# Substitutions in an antibody Fv against a Gordonia DUF222 domain-containing protein

The target was a DUF222 domain-containing protein from Gordonia, possibly a single domain of it.

Target sequence: MSHRVDRLDAGLADLVDRVGADDLSPCLYSLAITVMSAVDTGDDTEVTAALTELKERGSVAPSSALQINSLLSQYEQRAFAARRRGDQAARERAFFQARALNCVAHVIGADRGGRPARDRLRDATYEAAVACRGPAAVRSVLIRYAG

Starting Fv, numbered sequentially along each chain: VH: EVQLQQSGPELVKPGASVKMSCKASGYTFTRLAIHWVKQKPGQGLEWIGYIFISDGKTKYNEKFKGKATLTSDKSSSTAYMELSSLTSEDSAVYYCARIYPVNYWGQGTLVTVSA VL: DIVMTQSPATLSVTPGDRVSLSCRASQSIFIHLHWYRQKSHESPRLLIKYAFNLASGIPSRFSGSGSGSDFTLSINSVEPEDVGVYYCQNIDRTPLTFGSGTKLEIK

Folding the sequences together gives this model.
């Protein structure tokens, strides 16, 4: 059974599989950067801190992971509230911001501990493609790391 | 809105030490990684190192080990750099900055080493 | 250490010109490169993040391209406010070295 990322774009799963073991971590980081650039979340200090920790330390503290999950819940709540009041623009903004943060959560391993980096990359790739409203930006990142 | 506010200019004697500060303002003070950069007058930029304000963890450019010491005060969200055994080669503007994933710079601290 | 080599050292142009600034890394840094402009007596200002991503508030006449070891900053129609020194920076691995700069002048 192909990964859900193949239902968006059949080649993305293949690209993920071709990223070499030593390139998985930099690819994950670059994917998060790409998503955060494409989806304007403003000055999101919690995301900035977590990505800085990941880049400089190779992992994030459990408290940082919890803060990313809390922020994700906040955007999901904003999307729900905007839907209830009929504010389509606010609903869309919050939806794509939540998808961007879900990508970050996969990148840093906040969704659940101990998952292999390639599995995290598959899930992060799916969320990034949704957040960026298509596979093009995500494919560009993966191609740069695929052998 | 995030700002890095640096301490004012310093005029110091050769052989002395100087300590400058970089205060981070905005929402998340305790988990900032602050980088330091040197620029001699009319010259390019040199990366010195970084410090995480939250726990004081550092990384140095080997060229600056023994010259620069980075510390932090978590409660005031302030990073510090101390330069020791000053010579005329240390006369420069020193910036604190965040480099990635977002980028912003302090206004710089001018250090002048004069006999 | 990764050496960042910029060329040309100085570029004199007329407003409206299209220009390209070169930055070469001594080893591959993938997309981990920032471009800055520094005006006299100011802090560096980020123009392009991660090789090709336009920074917030930067006009669309600026663009970046390249990956690996060869990078280009392009300005498709230079304006007088673009005068300054342009630096590239390796942000892949420490030390986070800068290029020597390209000075852009208006003639």
């Amino acid at each position: 059974m192909s990964h859900r990322v193949d239902r968006l774009d059949a080649g993305l799963a293949d690209l993920v599989d071709r990223v070499g073991a030593d390139d998985l971590s930099p690819c994950l980081y670059s994917l998060a950067i790409t998503v955060m650039s494409a989806v304007d979340t403003g000055d999101d200090t919690e995301v900035t801190a977590a990505l800085t920790e990941l880049k400089e330390r190779g992992s994030v503290a459990p408290s940082s992971a919890l803060q990313i999950n809390s922020l994700l819940s906040q955007y999901e709540q904003r999307a729900f509230a905007a839907r209830r009041r009929g504010d389509q623009a606010a609903r869309e903004r919050a939806f794509f911001q939540a998808r961007a943060l879900n990508c970050v959560a996969h990148v840093i391993g906040a969704d659940r501990g101990g998952r292999p980096a390639r599995d995290r990359l598959r899930d992060a790739t799916y969320e990034a493609a949704v957040a960026c409203r298509g596979p093009a930006a995500v494919r560009s990142v993966l191609i740069r790391y695929a052998g | 809105e995030v700002q890095l506010q640096q301490s004012g200019p310093e005029l110091v004697k050769p052989g002395a030490s100087v300590k400058m500060s970089c205060k981070a303002s905005g929402y998340t003070f305790t988990r900032l990684a602050i980088h330091w950069v040197k620029q001699k007058p009319g010259q390019g930029l040199e990366w010195i190192g970084y410090i995480f304000i939250s726990d004081g963890k550092t990384k140095y450019n080997e060229k600056f080990k023994g010259k620069a010491t980075l510390t932090s005060d978590k409660s005031s969200s302030t990073a510090y750099m101390e330069l020791s055994s000053l010579t005329s080669e240390d006369s420069a503007v020193y910036y604190c900055a965040r480099i990635y994933p977002v980028n912003y710079w302090g206004q710089g601290t001018l250090v002048t080493v004069s006999a | 250490d990764i050496v960042m080599t910029q060329s040309p050292a100085t570029l004199s142009v007329t407003p409206g010109d299209r220009v390209s600034l070169s930055c070469r890394a001594s080893q591959s840094i993938f997309i981990h490169l920032h471009w800055y402009r520094q005006k006299s007596h100011e802090s560096p200002r980020l123009l392009i993040k991660y090789a090709f991503n336009l920074a917030s508030g930067i006009p669309s006449r600026f663009s970046g391209s390249g990956s690996g070891s060869d990078f280009t900053l392009s300005i498709n129609s230079v304006e007088p406010e673009d005068v300054g020194v342009y630096y590239c920076q390796n942000i892949d691995r420490t030390p986070l070295t800068f290029g020597s700069g390209t000075k852009l002048e208006i003639k």

All structures and outcomes reported here were computed, not measured, and remain unverified predictions.

## Step 1: VL Met50 and VL Leu53

With methionine in place of VL Tyr50 and leucine in place of VL Asn53, both in CDR-L2, predicted affinity fell far below that of the starting design. Tyr50 had packed against target Ile33, while Asn53 had only grazed target Ser37. The variant could not be placed reliably, though a flexible methionine may have covered Ile33 less well than a flat ring.

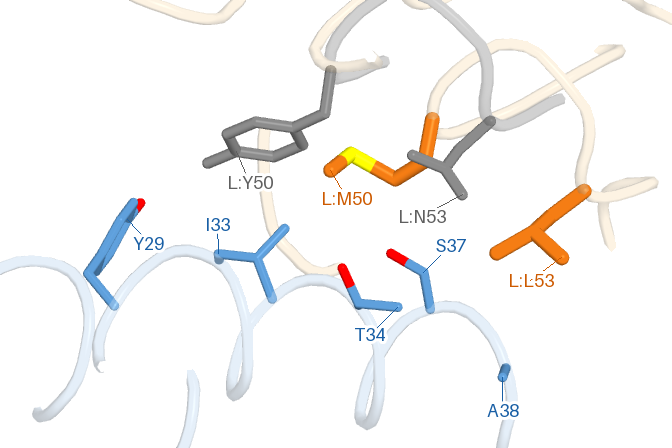
VL Met50 and Leu53 near target Ile33 and Ser37, with old side chains gray, new ones orange and target residues blue. These views use one predicted model apiece and draw its polar contacts as dashes; some don't hold up in repeat predictions, and the text doesn't count them.

## Step 2: VH His57 and VL Ala53

Histidine in place of VH Lys57 (CDR-H2) and alanine in place of VL Asn53 gave a design that scored below the running best, still the starting Fv. The original residues had made only marginal contact with target Arg57 and Ser37, respectively. These contacts did not explain the decline, and no dependable pose emerged.

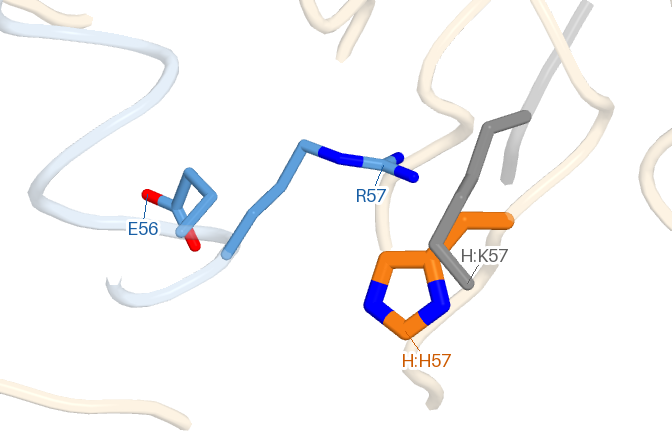
Histidine in place of VH Lys57, with target Glu56 and Arg57.

## Step 3: VH Tyr55 and VL Leu31

A variant with tyrosine in place of VH Asp55 (CDR-H2) and leucine in place of VL Ile31 (CDR-L1) was expected to be a much weaker binder. Asp55 had formed a salt bridge with target Arg57, whereas Ile31 had no stable contact. The new pose was uncertain, but losing the negative charge was the likelier cause.

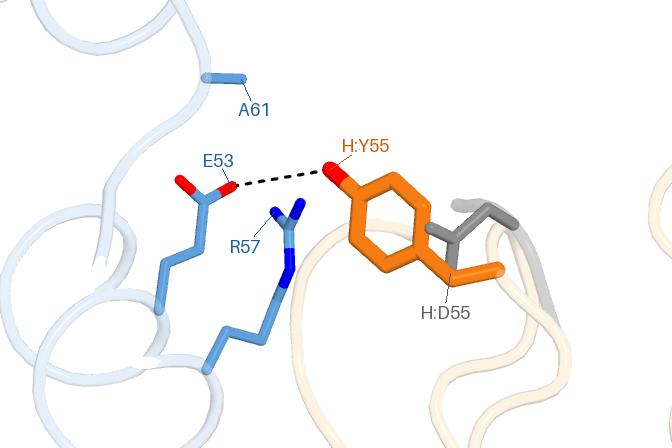
Tyrosine in place of VH Asp55, with target Glu53, Arg57 and Ala61.

## Step 4: VH Ser33 and VL Leu50

Serine in place of VH Ala33 (CDR-H1), combined with leucine in place of VL Tyr50, scored far below the running best. Ala33 had just reached target Thr52, and Tyr50 had rested on target Ile33. Without a reliable pose, the effects of the added hydroxyl and the lost ring could not be separated.

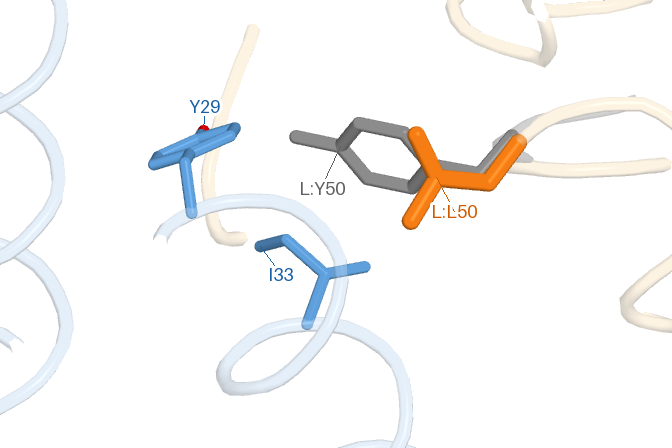
VL Leu50 overlaid on the earlier pose, with target Tyr29 and Ile33.

## Step 5: VH Gln31 and VH Pro52

Predicted affinity was much lower with glutamine in place of VH Arg31 (CDR-H1) and proline in place of VH Phe52 (CDR-H2). Arg31 had made a salt bridge to target Glu46 and hydrogen bonds to target Ser64 and Gln67. Phe52 had lain against target Glu56 and Arg57. The variant's placement was unresolved, but glutamine lacks the charge, and proline both removes the aromatic face and can distort a loop.

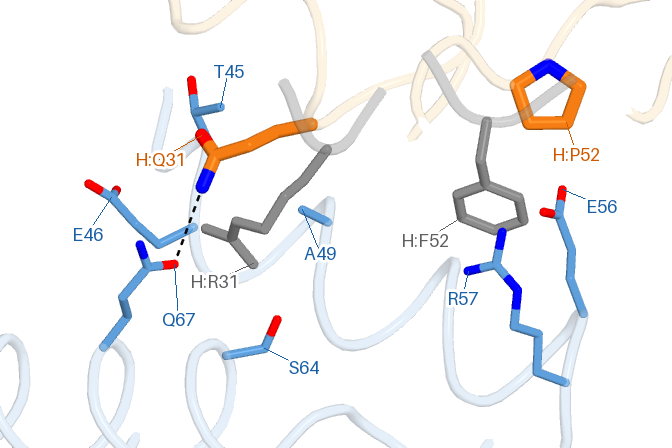
VH Gln31 and Pro52, with target Glu46, Glu56, Arg57, Ser64 and Gln67.

## Step 6: VH Ser52 and VL Asp53

Serine in place of VH Phe52 and aspartate in place of VL Asn53 made predicted affinity fall steeply. No trustworthy pose was obtained. Serine was probably too small to cover target Glu56 and Arg57 as the ring had, although the new charge near target Ser37 may also have contributed.

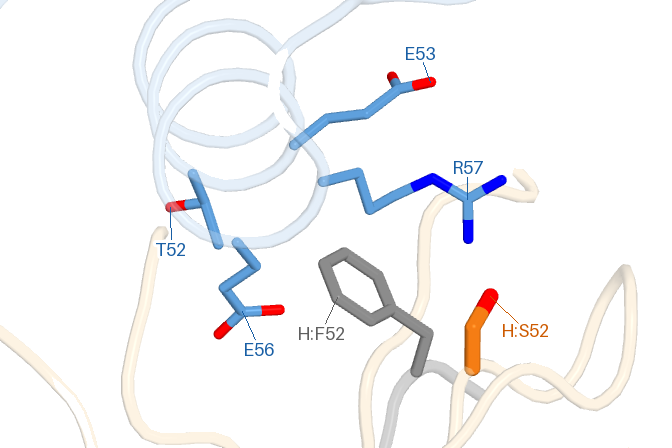
Serine in place of VH Phe52, with target Glu56 and Arg57.

## Step 7: VH His102 and VL Ser32

With histidine in place of VH Val102 (CDR-H3) and serine in place of VL His32 (CDR-L1), the Fv was expected to be a far weaker binder. Val102 had packed on target Thr48, while His32 had packed on target Tyr29 and hydrogen-bonded to target Ser30. The binding mode became uncertain. Plausibly, serine was too short for this dual role, or histidine too polar for position 102.

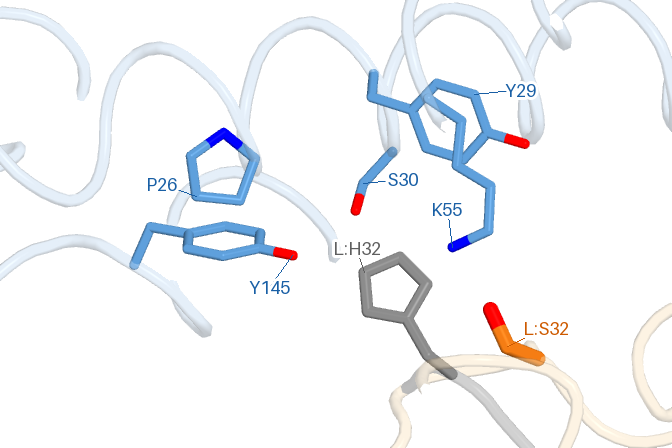
Serine in place of VL His32, with target Tyr29 and Ser30.

## Step 8: VH Arg28 and VL Leu50

Arginine in place of VH Thr28 (CDR-H1), together with leucine in place of VL Tyr50, left predicted affinity essentially unchanged. Thr28 had only brushed target Thr45, whereas Arg28 formed a salt bridge with target Glu46. Leu50 kept little contact with target Ile33.

The pose shifted, and VH Arg31 left Glu46 for target Glu53 and Arg57. VH Phe29 gained packing on target Ala49, while VH Tyr50 and Tyr100 lost packing on target Glu56 and Lys55, respectively. Gains and losses may have cancelled, and the contrast with step 4 showed that the outcome with Leu50 depended on the accompanying substitution. The starting Fv remained the running best.

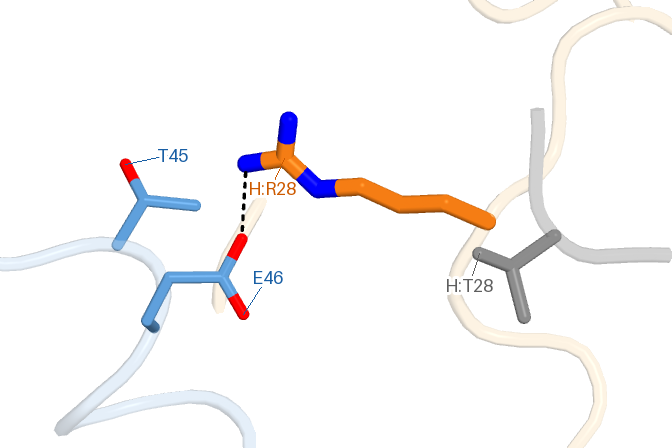
Arginine in place of VH Thr28, with target Thr45 and Glu46 and the old binder overlaid on the new pose.

## Step 9: VH Gln100 and VH Phe102

With glutamine in place of VH Tyr100 and phenylalanine in place of VH Val102, both in CDR-H3, predicted affinity rose sharply. Tyr100 had made a backbone hydrogen bond to target Thr52, packed on target Lys55 and Glu56, and hydrogen-bonded to Glu56. Gln100 instead hydrogen-bonded to target Tyr29 and packed on Thr52. Phe102 lay against target Thr45, whereas valine had met Thr48.

Elsewhere, VH Phe29 gained packing on target Ala49, and VH Tyr50 stopped packing on Glu56. VH Arg31 lost its salt bridge to target Glu46 and made a backbone hydrogen bond to target Arg57, despite their like charges. A slimmer polar residue at 100 and a broader nonpolar one at 102 may have fitted the helical surface better, but neither was tested alone. Both were carried forward in the new running best.

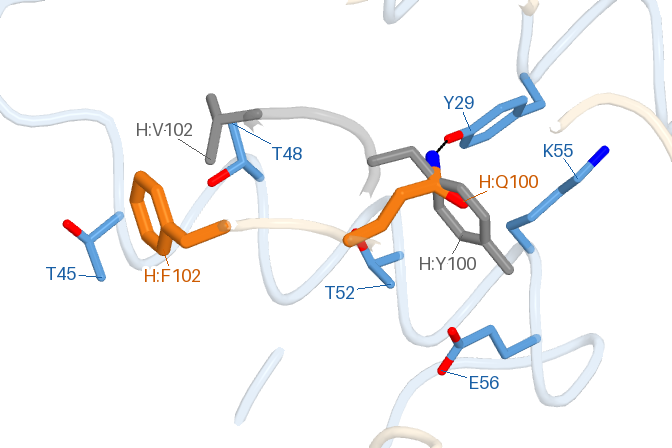
VH Gln100 and Phe102, with target Tyr29, Thr45, Thr48, Thr52, Lys55 and Glu56.

## Step 10: VH Ala101 and VL Val29

Alanine in place of VH Pro101 (CDR-H3) and valine in place of VL Ile29 (CDR-L1) scored above the running best. Pro101 had packed on target Thr48, Ala49 and Thr52, while alanine only skimmed the two threonines. Neither residue at VL 29 held a steady contact.

The gains appeared nearby: VH His35 hydrogen-bonded to target Glu56, VH Gln100 packed on target Lys55, and VH Phe102 on Thr48. Removing proline may have let the loop settle, although an indirect effect of Val29 could not be excluded. Both substitutions joined the running best.

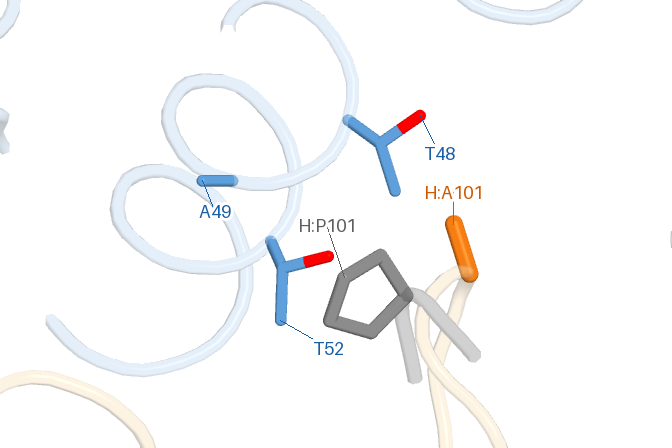
Alanine in place of VH Pro101, with target Thr48, Ala49 and Thr52.

## Step 11: VH Tyr31 and VL Leu32

Tyrosine in place of VH Arg31 and leucine in place of VL His32 yielded a far lower predicted affinity. In the running best, Arg31 formed a salt bridge with target Glu53 and a hydrogen bond with target Ser64; tyrosine merely packed on Glu53. Leu32 still met target Tyr29 but lost histidine's packing and hydrogen bond with target Ser30. Packing alone apparently could not replace these polar interactions.

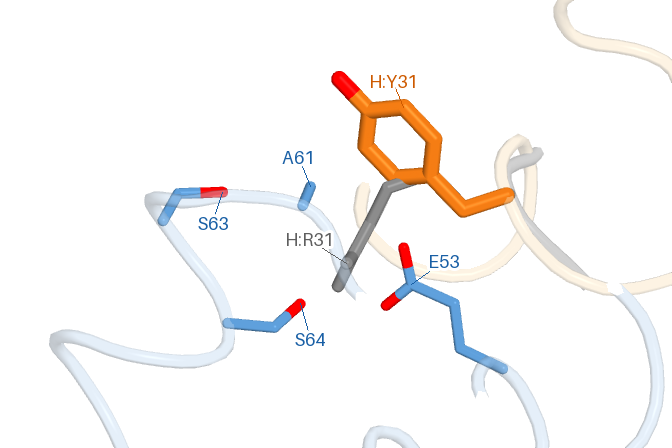
Tyrosine in place of VH Arg31, with target Glu53 and Ser64.

## Step 12: VH Ala31 and VH Gln35

The design with alanine in place of VH Arg31 and glutamine in place of VH His35, both in CDR-H1, scored well below the running best, by a large margin. It had no reliable pose. Alanine could not reproduce arginine's bonds to target Glu53 and Ser64, and glutamine may not have preserved histidine's hydrogen bond to target Glu56.

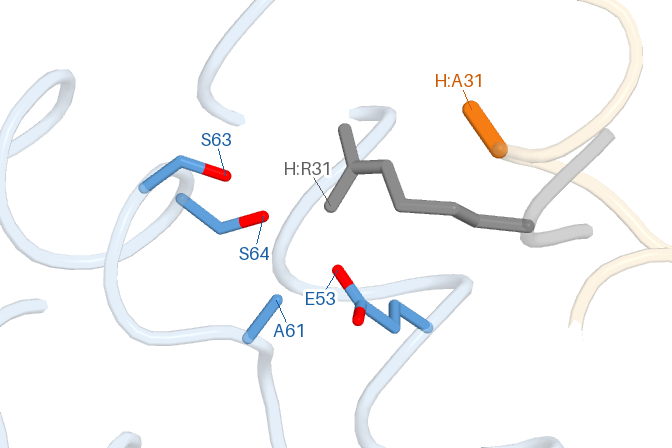
VH Ala31 overlaid on the earlier pose, with target Glu53 and Ser64.

## Step 13: VH Gly101 and VL Asn30

Predicted affinity fell heavily with glycine in place of VH Ala101 and asparagine in place of VL Phe30 (CDR-L1). Phe30 had packed on target Ser30, Val141 and Arg144. The Fv adopted a different pose, in which Asn30 only grazed target Pro26 and Tyr145, and Gly101 lightly touched target Asp44 and Thr48. Loss of the aromatic anchor, a looser CDR-H3, or both could have been responsible.

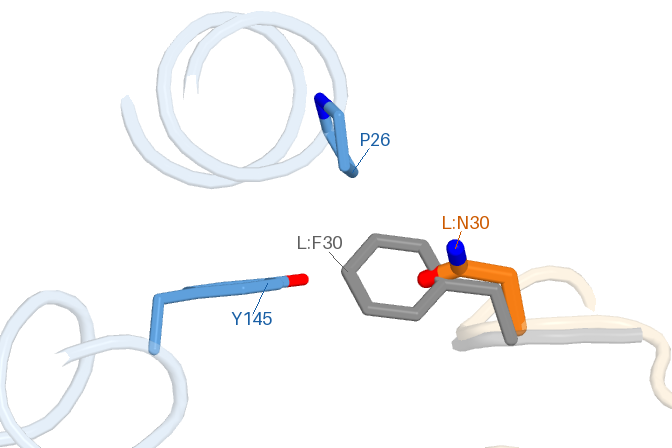
Asparagine in place of VL Phe30, with target Pro26 and Tyr145 and the old binder overlaid on the new pose.

## Step 14: VH His32 and VL Glu50

Histidine in place of VH Leu32 (CDR-H1) and glutamate in place of VL Tyr50 were expected to make a much weaker binder. Leu32 had packed on target Thr52 and Glu53. Tyr50 had covered target Ile33 and, in the running best, also hydrogen-bonded to target Tyr29. The new pose was undetermined, but both substitutions increased polarity at packing sites, and a charge beside Ile33 was probably unfavorable.

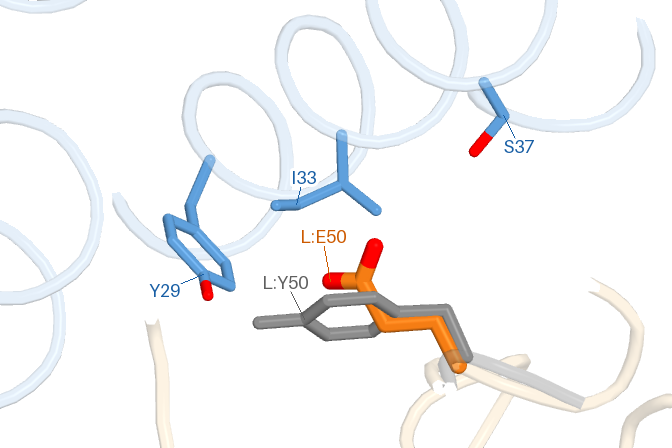
VL Glu50 overlaid on the earlier pose, with target Tyr29, Ile33 and Ser37.

## Step 15: VH Ser102 and VL Trp92

With serine in place of VH Phe102 and tryptophan in place of VL Asp92 (CDR-L3), the variant scored far below the running best. Phenylalanine's packing on target Thr48 and Ala49 gave way to a backbone hydrogen bond to target Thr52. Asp92 had held target Lys55 by a salt bridge and a backbone hydrogen bond, whereas tryptophan only packed on Lys55 and target Pro26.

VL Ser28 also lost a hydrogen bond to target Arg144, and VL Phe30 moved from target Ser30 and Val141 to Asp23. New packing by VL Ile31 and Tyr50 apparently did not compensate.

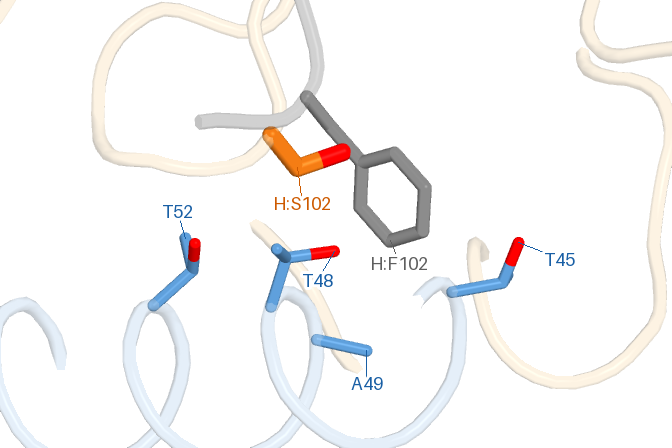
Serine in place of VH Phe102, with target Thr48, Ala49 and Thr52.

## Step 16: VH Gln55 and VL His93

Predicted affinity was much lower with glutamine in place of VH Asp55 and histidine in place of VL Arg93 (CDR-L3). Histidine might have eased the repulsion between Arg93 and target Arg144, but glutamine could not keep the salt bridge to target Arg57. No credible pose was found. As in step 3, the result suggested that the charge on Asp55 mattered.

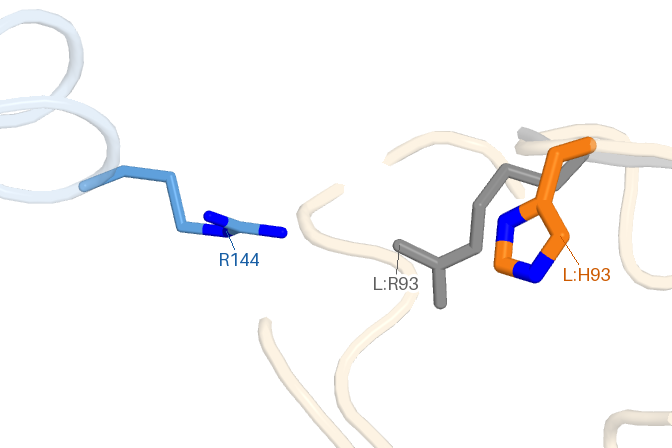
VL His93 overlaid on the earlier pose, with target Arg144.

## The final design

The best design overall came from step 10. It carried VH Gln100, Ala101 and Phe102 and VL Val29, had a confidently modelled interface, and was expected to be a far stronger binder than the starting Fv.

Final sequence: VH: EVQLQQSGPELVKPGASVKMSCKASGYTFTRLAIHWVKQKPGQGLEWIGYIFISDGKTKYNEKFKGKATLTSDKSSSTAYMELSSLTSEDSAVYYCARIQAFNYWGQGTLVTVSA VL: DIVMTQSPATLSVTPGDRVSLSCRASQSVFIHLHWYRQKSHESPRLLIKYAFNLASGIPSRFSGSGSGSDFTLSINSVEPEDVGVYYCQNIDRTPLTFGSGTKLEIK

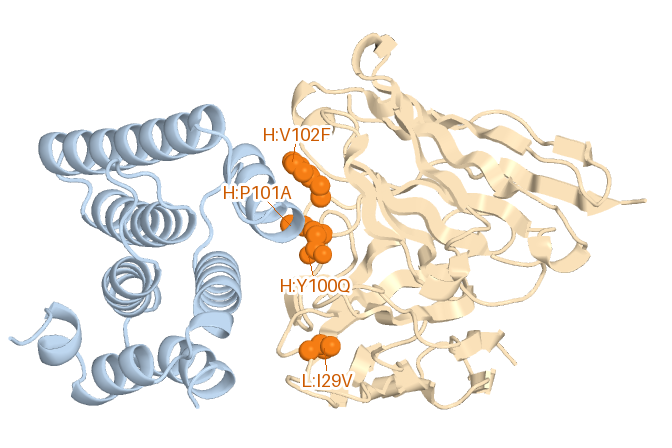
The final complex, with the target pale blue, the binder pale orange and side chains differing from the start as orange spheres.

## What the predictions favored

Because substitutions came in pairs, preferences at single positions remained inferences. The predictions favored complementary charges along one target helix: VH Arg31 against Glu53, VL Asp92 against Lys55 and VH Asp55 against Arg57. Hydrogen bonds from VH His35 and the backbone of VH Ala33 to target Glu56 accompanied these pairs.

In CDR-H3, they favored a slim polar side chain at 100, a small one at 101 and an aromatic ring at 102, the last against target Thr48 and Ala49. Further packing came from VH Leu32 on target Thr52 and Glu53, VH Phe52 on target Glu56 and Arg57, and VL Phe30 on target Ser30, Val141 and Arg144. Around target Tyr29, Ser30 and Ile33, rings able to both pack and hydrogen-bond were preferred, namely VL His32 and Tyr50.

The changes to avoid were neutralizing the salt-bridging residues, replacing packing side chains with small or polar ones, and trading hydrogen bonds for packing alone. Lightly engaged positions were not demonstrably safe either, since every variant that altered VL Asn53 had lower predicted affinity.